# Side-chain substitutions in a minibinder against human SRP9

The target was the human signal recognition particle 9 kDa protein (SRP9): PQYQTWEEFSRAAEKLYLADPMKARVVLKYRHSDGNLCVKVTDDLVCLVYKTDQAQDVKKIEKFHSQLMRLMVAKEARNVTMETE

The starting design was a minibinder of 94 residues: PPHPPRRVIIIRLVVRLSEDERGGLRVEATTRLPPVLDSRPERARHRHNAIVMRYAEKLERLLFRFLATDGGSSAELRRRVERLIREMERELRQ

Structure prediction before any mutation:
């Protein structure tokens, strides 16, 4: 589905991504000719889409994407520490 | 007995550049966290992921600047994106 608001998109995308991050991916598509930006989060079964031409939304996308990546890296670091022999 | 390889997260960033029918640049960036059986030291994995995360952020900031300022040319955007990718690849090889 395509979302009309960032808030609805980000909530759905976070849920999909965190449910199985190994299958999910983030795709950012930018077309310079008309300044159109599309963010897609998909696991190849469900495809969540948000489109925008507003720079303000790019800041939201950056924060969202960065937080997700940092979360995953932090979880891996914690798990590895507990598994040392 | 030897330990089996561990499933770990290695972040991958793939950037594709193409031109639309108007000759304008399209930038497609895909970020994945695939499960990988990997034997690298923990420090090497963390360094790899930190580098990829930093460059994903740099790319997003670059796109923000082009949107916020009514953009530069497609040629300038291409040069900047290509530079970011080369810099990331260089850091990953170190």
């Amino acid at each position: 589905p395509q979302y009309q608001t960032w808030e609805e998109f980000s909530r759905a995308a976070e849920k999909l991504y965190l449910a199985d991050p190994m299958k999910a991916r983030v795709v950012l598509k930018y077309r310079h000719s008309d300044g159109n930006l599309c963010v897609k989060v998909t696991d190849d079964l469900v495809c969540l889409v948000y489109k925008t031409d507003q720079a303000q939304d790019v800041k939201k996308i950056e924060k969202f994407h960065s937080q997700l990546m940092r979360l995953m890296v932090a979880k891996e670091a914690r798990n590895v520490t507990m598994e040392t022999e | 007995p030897p330990h089996p390889p561990r499933r770990v997260i290695i972040i991958r960033l793939v950037v594709r550049l193409s031109e639309d029918e108007r000759g304008g640049l399209r930038v497609e960036a895909t970020t994945r966290l695939p499960p990988v059986l990997d034997s690298r030291p923990e420090r090497a994995r963390h360094r790899h992921n930190a580098i990829v995360m930093r460059y994903a952020e740099k790319l997003e900031r670059l796109l923000f600047r082009f949107l916020a300022t009514d953009g530069g040319s497609s040629a300038e955007l291409r040069r900047r994106v290509e530079r970011l990718i080369r810099e990331m690849e260089r850091e990953l090889r170190q």

The site comprised an exposed edge of the target's β-sheet and a neighbouring helix. The binder's second strand extended the sheet through backbone hydrogen bonds to target Val26, Leu28, Tyr30 and His32. Its first helix lay along the target helix from Val58 to Glu76, and its second helix met target Tyr30 and His32. No experiments were used; all structures and binding effects were computational predictions.

1. Carrying E60A, the complex was predicted to be far less stable than that of the starting design. Glu60, in the binder's first helix, had packed against target His65 and formed a hydrogen bond with it. Alanine cannot supply that bond, which may have mattered in this setting, but the variant could not be placed reliably on the target to test the idea.

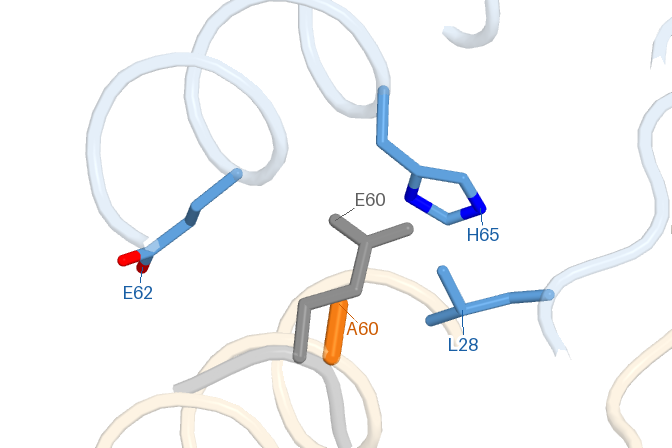
E60A near target Leu28, Glu62 and His65, with the old side chain in gray, the new one in orange and target residues in blue. Only one of the repeated predictions is pictured each time, with dashes for its possible hydrogen bonds; the text goes by what most predictions agree on, which may be fewer bonds.

2. With T31V, the binder ranked below the starting design in predicted binding. Valine preserved the second strand's backbone pairing with target Val26, still touched His65 and Met69, and also reached Met72. It lacked threonine's hydroxyl, however, and the hydrogen bond to target His65 disappeared, a plausible cost. The salt bridge from binder Arg61 to target Glu62 was also lost.

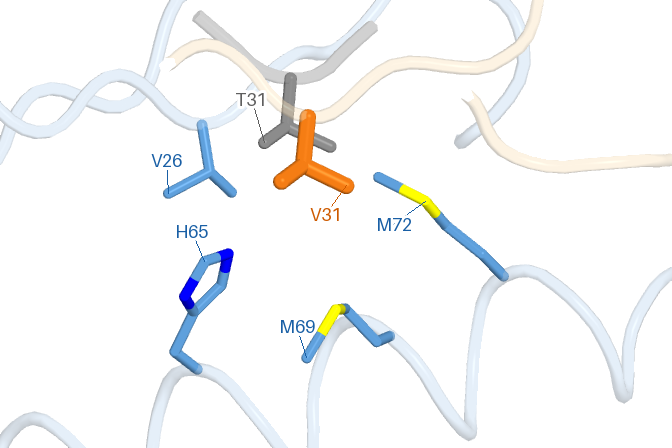
T31V with target Val26, His65, Met69 and Met72.

3. The E42D variant was predicted to bind far worse than the starting design. Glu42, in the binder's first helix, had only grazed target Ala77, and no dependable pose emerged with aspartate. The contacts did not explain the result, although aspartate's lower helix propensity may have contributed.

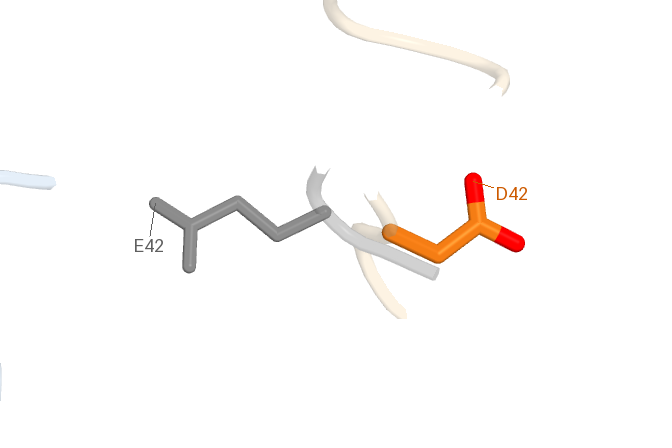
E42D, with the old binder laid onto the new pose and no target residue close enough to draw.

4. Following A29L, P35I, M53W and E60N, the binder was expected to bind less tightly than the starting design. In its second strand, Leu29 kept the backbone bond to target Leu28, while Ile35 drew away from target Met22. In its first helix, Trp53 covered target Met69, Arg70 and Val73 as methionine had, and Asn60 still bonded to target His65. Hydrogen bonds from binder Thr31 to target His65 and from binder Glu57 to target Ser66 were lost, but no single substitution could be blamed.

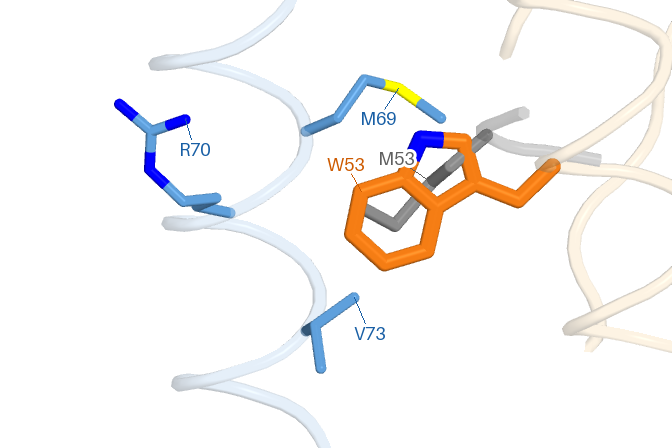
M53W with target Met69, Arg70 and Val73.

5. Carrying L67V, the modelled complex appeared about as stable as the starting one, and the substitution was not retained. Leu67, in the binder's first helix, had contacted target Tyr30, Gly35, Leu37 and Asp53. The shorter valine gave up Gly35 and Leu37 but gained target Val58, an exchange that may have balanced out.

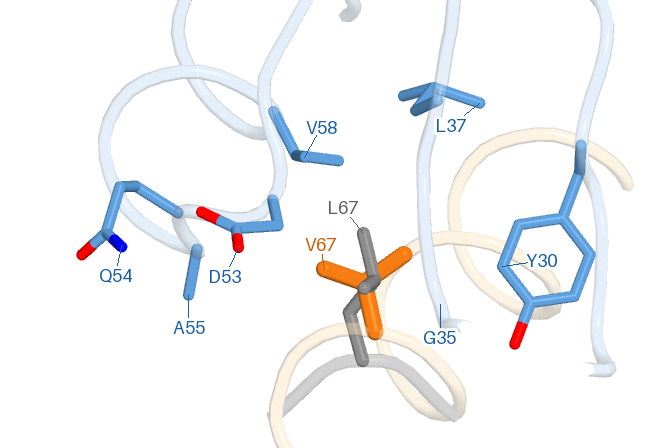
L67V among target Tyr30, Gly35, Leu37, Asp53, Gln54, Ala55 and Val58.

6. With V8Y, E28Q, T31M and G71N, predicted binding fell below that of the starting design. Binder Tyr8 remained peripheral, Gln28 kept the packing against target Val27 and Lys29, and the loop residue Asn71 made no lasting contact. Binder Met31 still lay against target His65 and Met69 but lost the hydrogen bond to His65. This echoed T31V, although the accompanying substitutions left the cause uncertain.

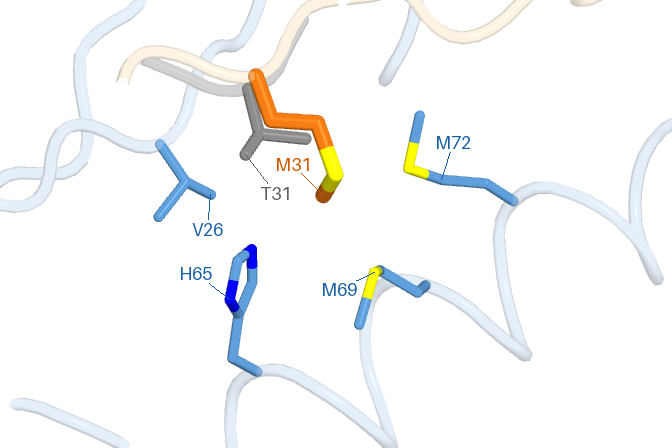
T31M with target Val26, His65, Met69 and Met72.

7. The L77Y variant was computed to bind far worse than the starting design. Leu77, in the binder's second helix, had rested against target Tyr30 and His32. The larger, more polar tyrosine may not have fitted that space, but no trustworthy pose was available to confirm this.

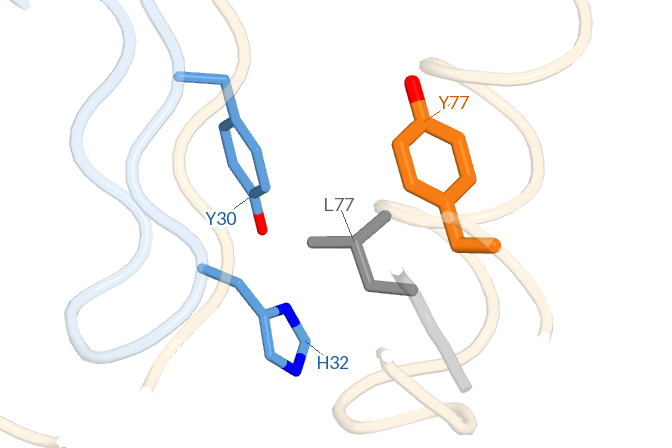
L77Y with target Tyr30 and His32.

8. Following V8Y, V27I, A29H and F66N, binding was predicted to be weaker than in the starting design. Binder Ile27 added packing against target Tyr30, and binder His29 against target Leu28 and His65. Binder Asn66 formed hydrogen bonds to target Tyr30 and His32, while binder Tyr8 reached target Glu83 and Glu85. These gains may have been outweighed by the cost of burying polar groups, or by losses such as the bond from binder Glu57 to target Ser66.

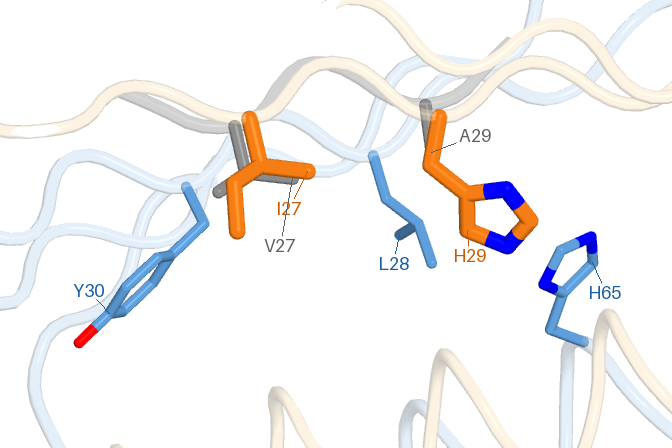
A29H and V27I with target Leu28, Tyr30 and His65.

9. Carrying A29I, the complex was predicted to be more stable than the starting one, making this the best design so far. Binder Ala29 had met target Leu28 through backbone pairing alone. Isoleucine kept the pairing and packed against that leucine, while binder Leu33 gained contact with target Met22. A hydrophobic, β-branched side chain probably suited both the strand and its nonpolar neighbour.

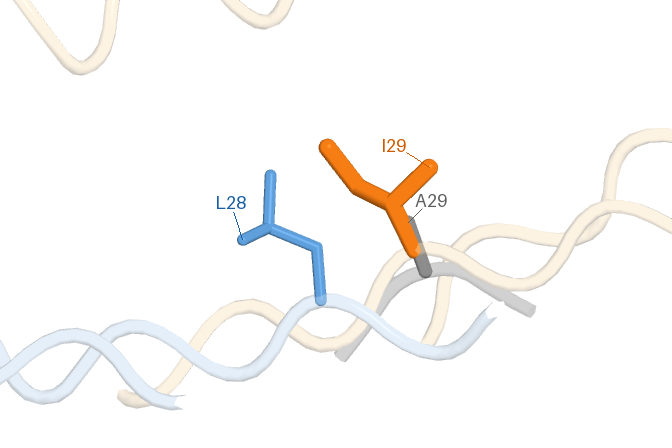
A29I with target Leu28.

10. With L63I added, the binder ranked above the A29I design in predicted binding, and both substitutions were carried forward. Leucine and isoleucine at this first-helix position each touched target Tyr30. Elsewhere, binder Leu67 gained contact with target Ala55, and binder Arg22 lost both a hydrogen bond to target Ser33 and its proximity to the like-charged target Arg31. A better fit or reduced repulsion was possible, but the contacts did not settle the cause.

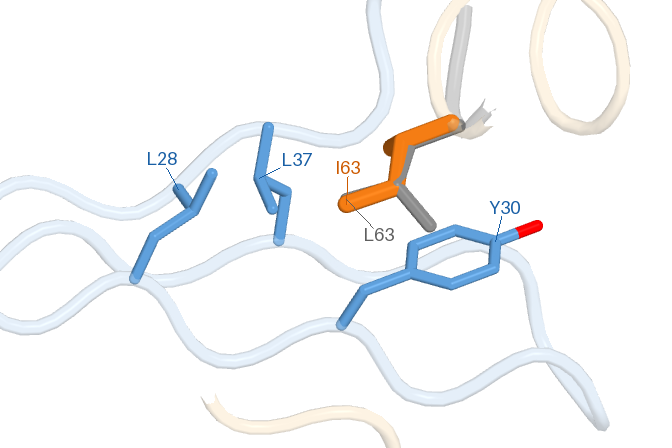
L63I with target Leu28, Tyr30 and Leu37.

11. The G24S variant was predicted to bind about as well as the best design so far and was not kept. At the start of the binder's second strand, serine packed against target Ser33 and bonded to its backbone, where glycine had hardly made contact. Binder Asp20 lost its own hydrogen bond to Ser33, perhaps cancelling the gain.

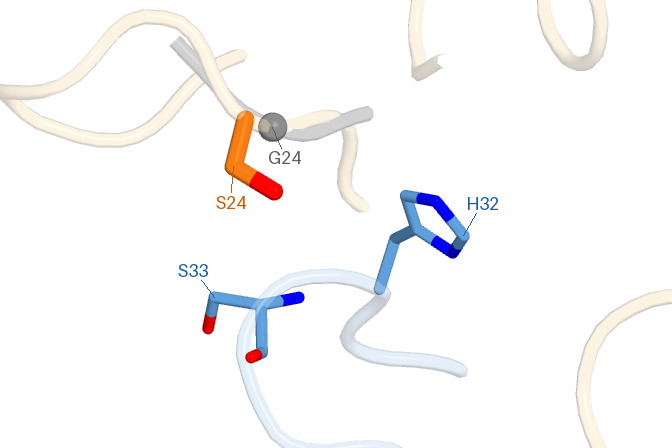
G24S with target His32 and Ser33.

12. Following G24N, the binder was expected to bind less tightly than the best design so far. Asparagine also lay against target Ser33, and the bond from binder Asp20 again disappeared. Unlike serine, it supplied no replacement hydrogen bond there, which may explain the difference.

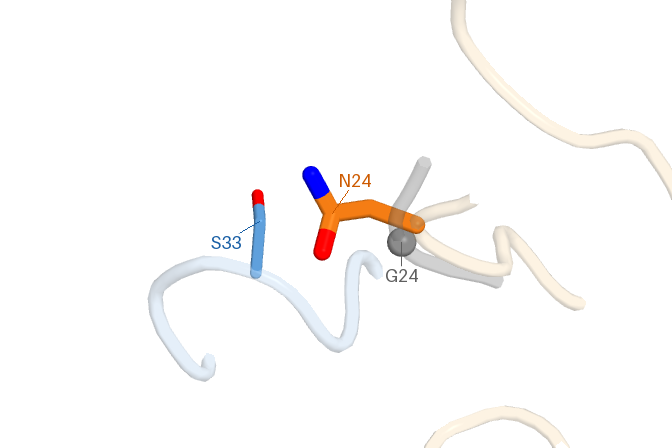
G24N with target Ser33.

13. Carrying V36I, the modelled complex appeared about as stable as that of the best design so far, which remained unchanged. Neither residue at this second-strand position held a persistent target contact, so the extra carbon probably had little to act on.

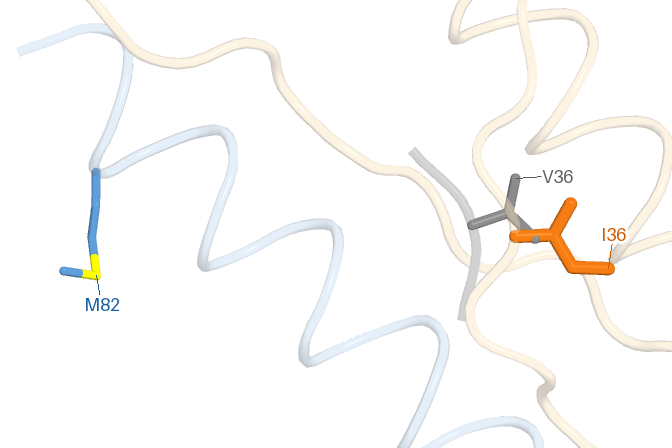
V36I with target Met82.

14. With T30E, P34V, E60A and F64L, the binder ranked above the best design so far in predicted binding, and all four were carried forward. Binder Glu30 kept the contact with target Val27 and added a salt bridge to target Arg25, while binder Val34 only skimmed target Met22. Binder Leu64 packed against target Val58, Ile61 and Glu62, where phenylalanine had met Ala55, Val58 and Lys59. Binder Ala60 touched target His65 without a hydrogen bond, but the like-charge approach to target Glu62 was gone. The pose shifted, and binder Ile29 lost its packing against target Leu28. E60A had been very unfavourable alone, so its effect apparently depended on context, and no one substitution could be credited.

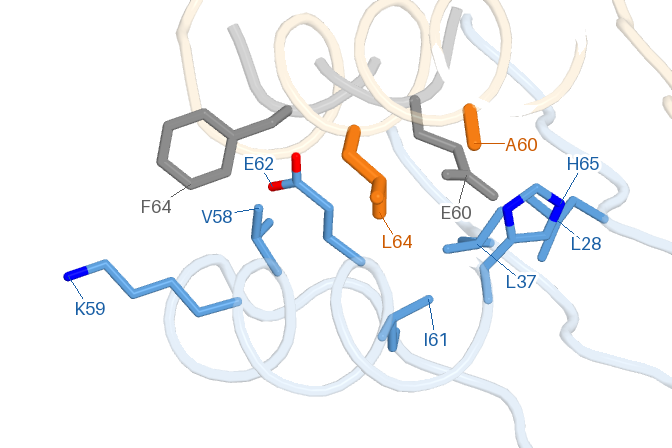
F64L and E60A among target Leu28, Leu37, Val58, Lys59, Ile61, Glu62 and His65.

15. The T31V variant of this new design was predicted to bind about equally well and was not retained. Both residues paired with target Val26 and packed against Met69 and Met72. Binder Thr31 had already lost its hydrogen bond to target His65 in the shifted pose, which probably explains why removing the hydroxyl no longer carried the cost seen in variant 2.

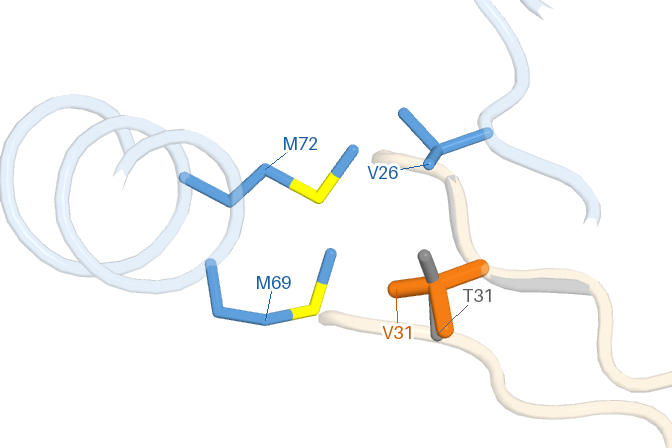
T31V with target Val26, Met69 and Met72.

16. Following P35I, the binder was expected to bind about as tightly as the best design so far, and proline was kept. Both side chains rested against target Met22, suggesting that either nonpolar residue could serve at this end of the second strand.

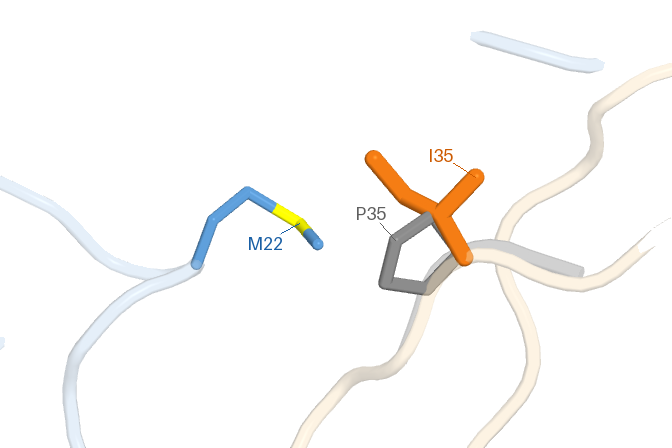
P35I with target Met22.

17. Carrying D20H, I29V, E30W and S74Y, the complex was predicted to be far less stable than that of the best design so far. Binder His20 lost the hydrogen bond to target Ser33, and binder Trp30 lay against target Arg25 and Val27 without the salt bridge. Binder Val29 kept its backbone pairing, and Tyr74 scarcely reached target His32. The lost polar interactions were plausible causes, but their effects could not be separated from the other changes.

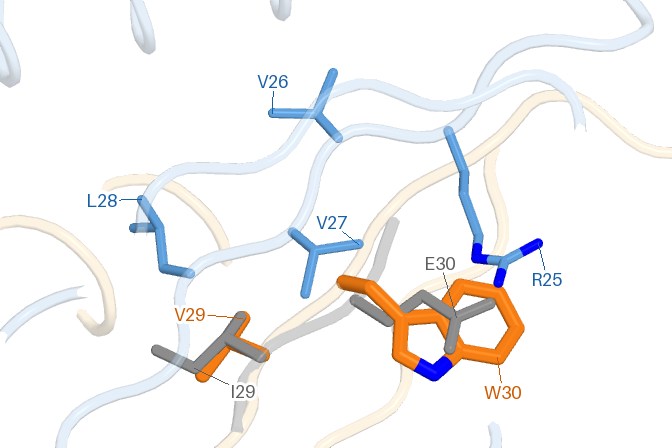
E30W and I29V with target Arg25, Val26, Val27 and Leu28.

18. With I29W, the binder ranked below the best design so far in predicted binding. Tryptophan kept the backbone bond to target Leu28 and packed against Leu28 and Leu37. The pose shifted, however, separating binder Ile11 from target Met72 and binder Thr31 from target Met69. The bulky ring may have been accommodated at the expense of neighbouring packing.

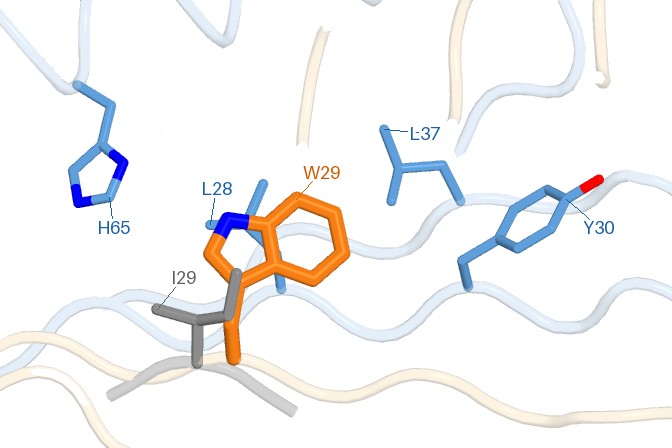
I29W with target Leu28, Tyr30, Leu37 and His65.

The best design overall was variant 14, which was predicted to bind far better than the starting design. It carried A29I, T30E, P34V, E60A, L63I and F64L.

Its sequence was: PPHPPRRVIIIRLVVRLSEDERGGLRVEIETRLVPVLDSRPERARHRHNAIVMRYAEKLARLILRFLATDGGSSAELRRRVERLIREMERELRQ

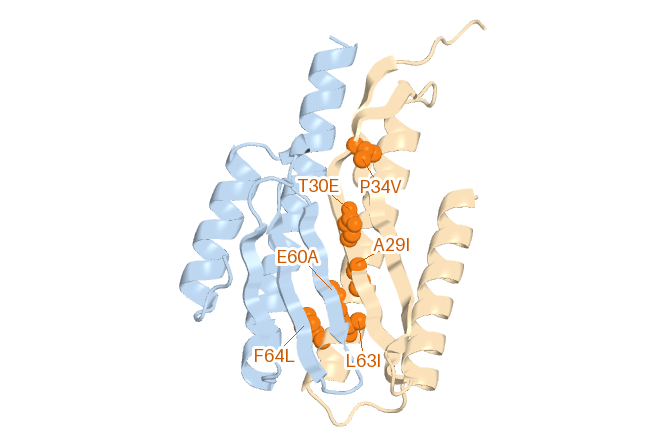
The final complex, with the target in pale blue, the binder in pale orange and side chains that differ from the start as orange spheres.

Against SRP9, the predictions favoured a binder that extended the target's sheet through the backbone of binder positions 25, 27, 29 and 31 and covered the adjacent surface with medium-sized hydrophobic side chains. The clearest preferences were for isoleucine at binder positions 29 and 63, near target Leu28 and Tyr30. In the best design, binder Met53 covered target Met69, Arg70 and Val73, binder Leu64 and Leu67 met target Val58, and binder Leu77 met target Tyr30 and His32. Polar contacts bordered this packing, with binder Asp20, Glu30 and Glu57 engaging target Ser33, Arg25 and Ser66, respectively. Binder Glu30, Val34, Ala60 and Leu64 were supported only as a group.

The predictions disfavoured tryptophan at binder position 29, tyrosine at 77, asparagine at 24 and aspartate at 42, while tolerating modest changes at 35, 36 and 67. They favoured keeping hydrogen-bonding side chains at binder positions 31 and 60, facing target His65, in the starting pose, but accepted small nonpolar ones there once the pose had shifted.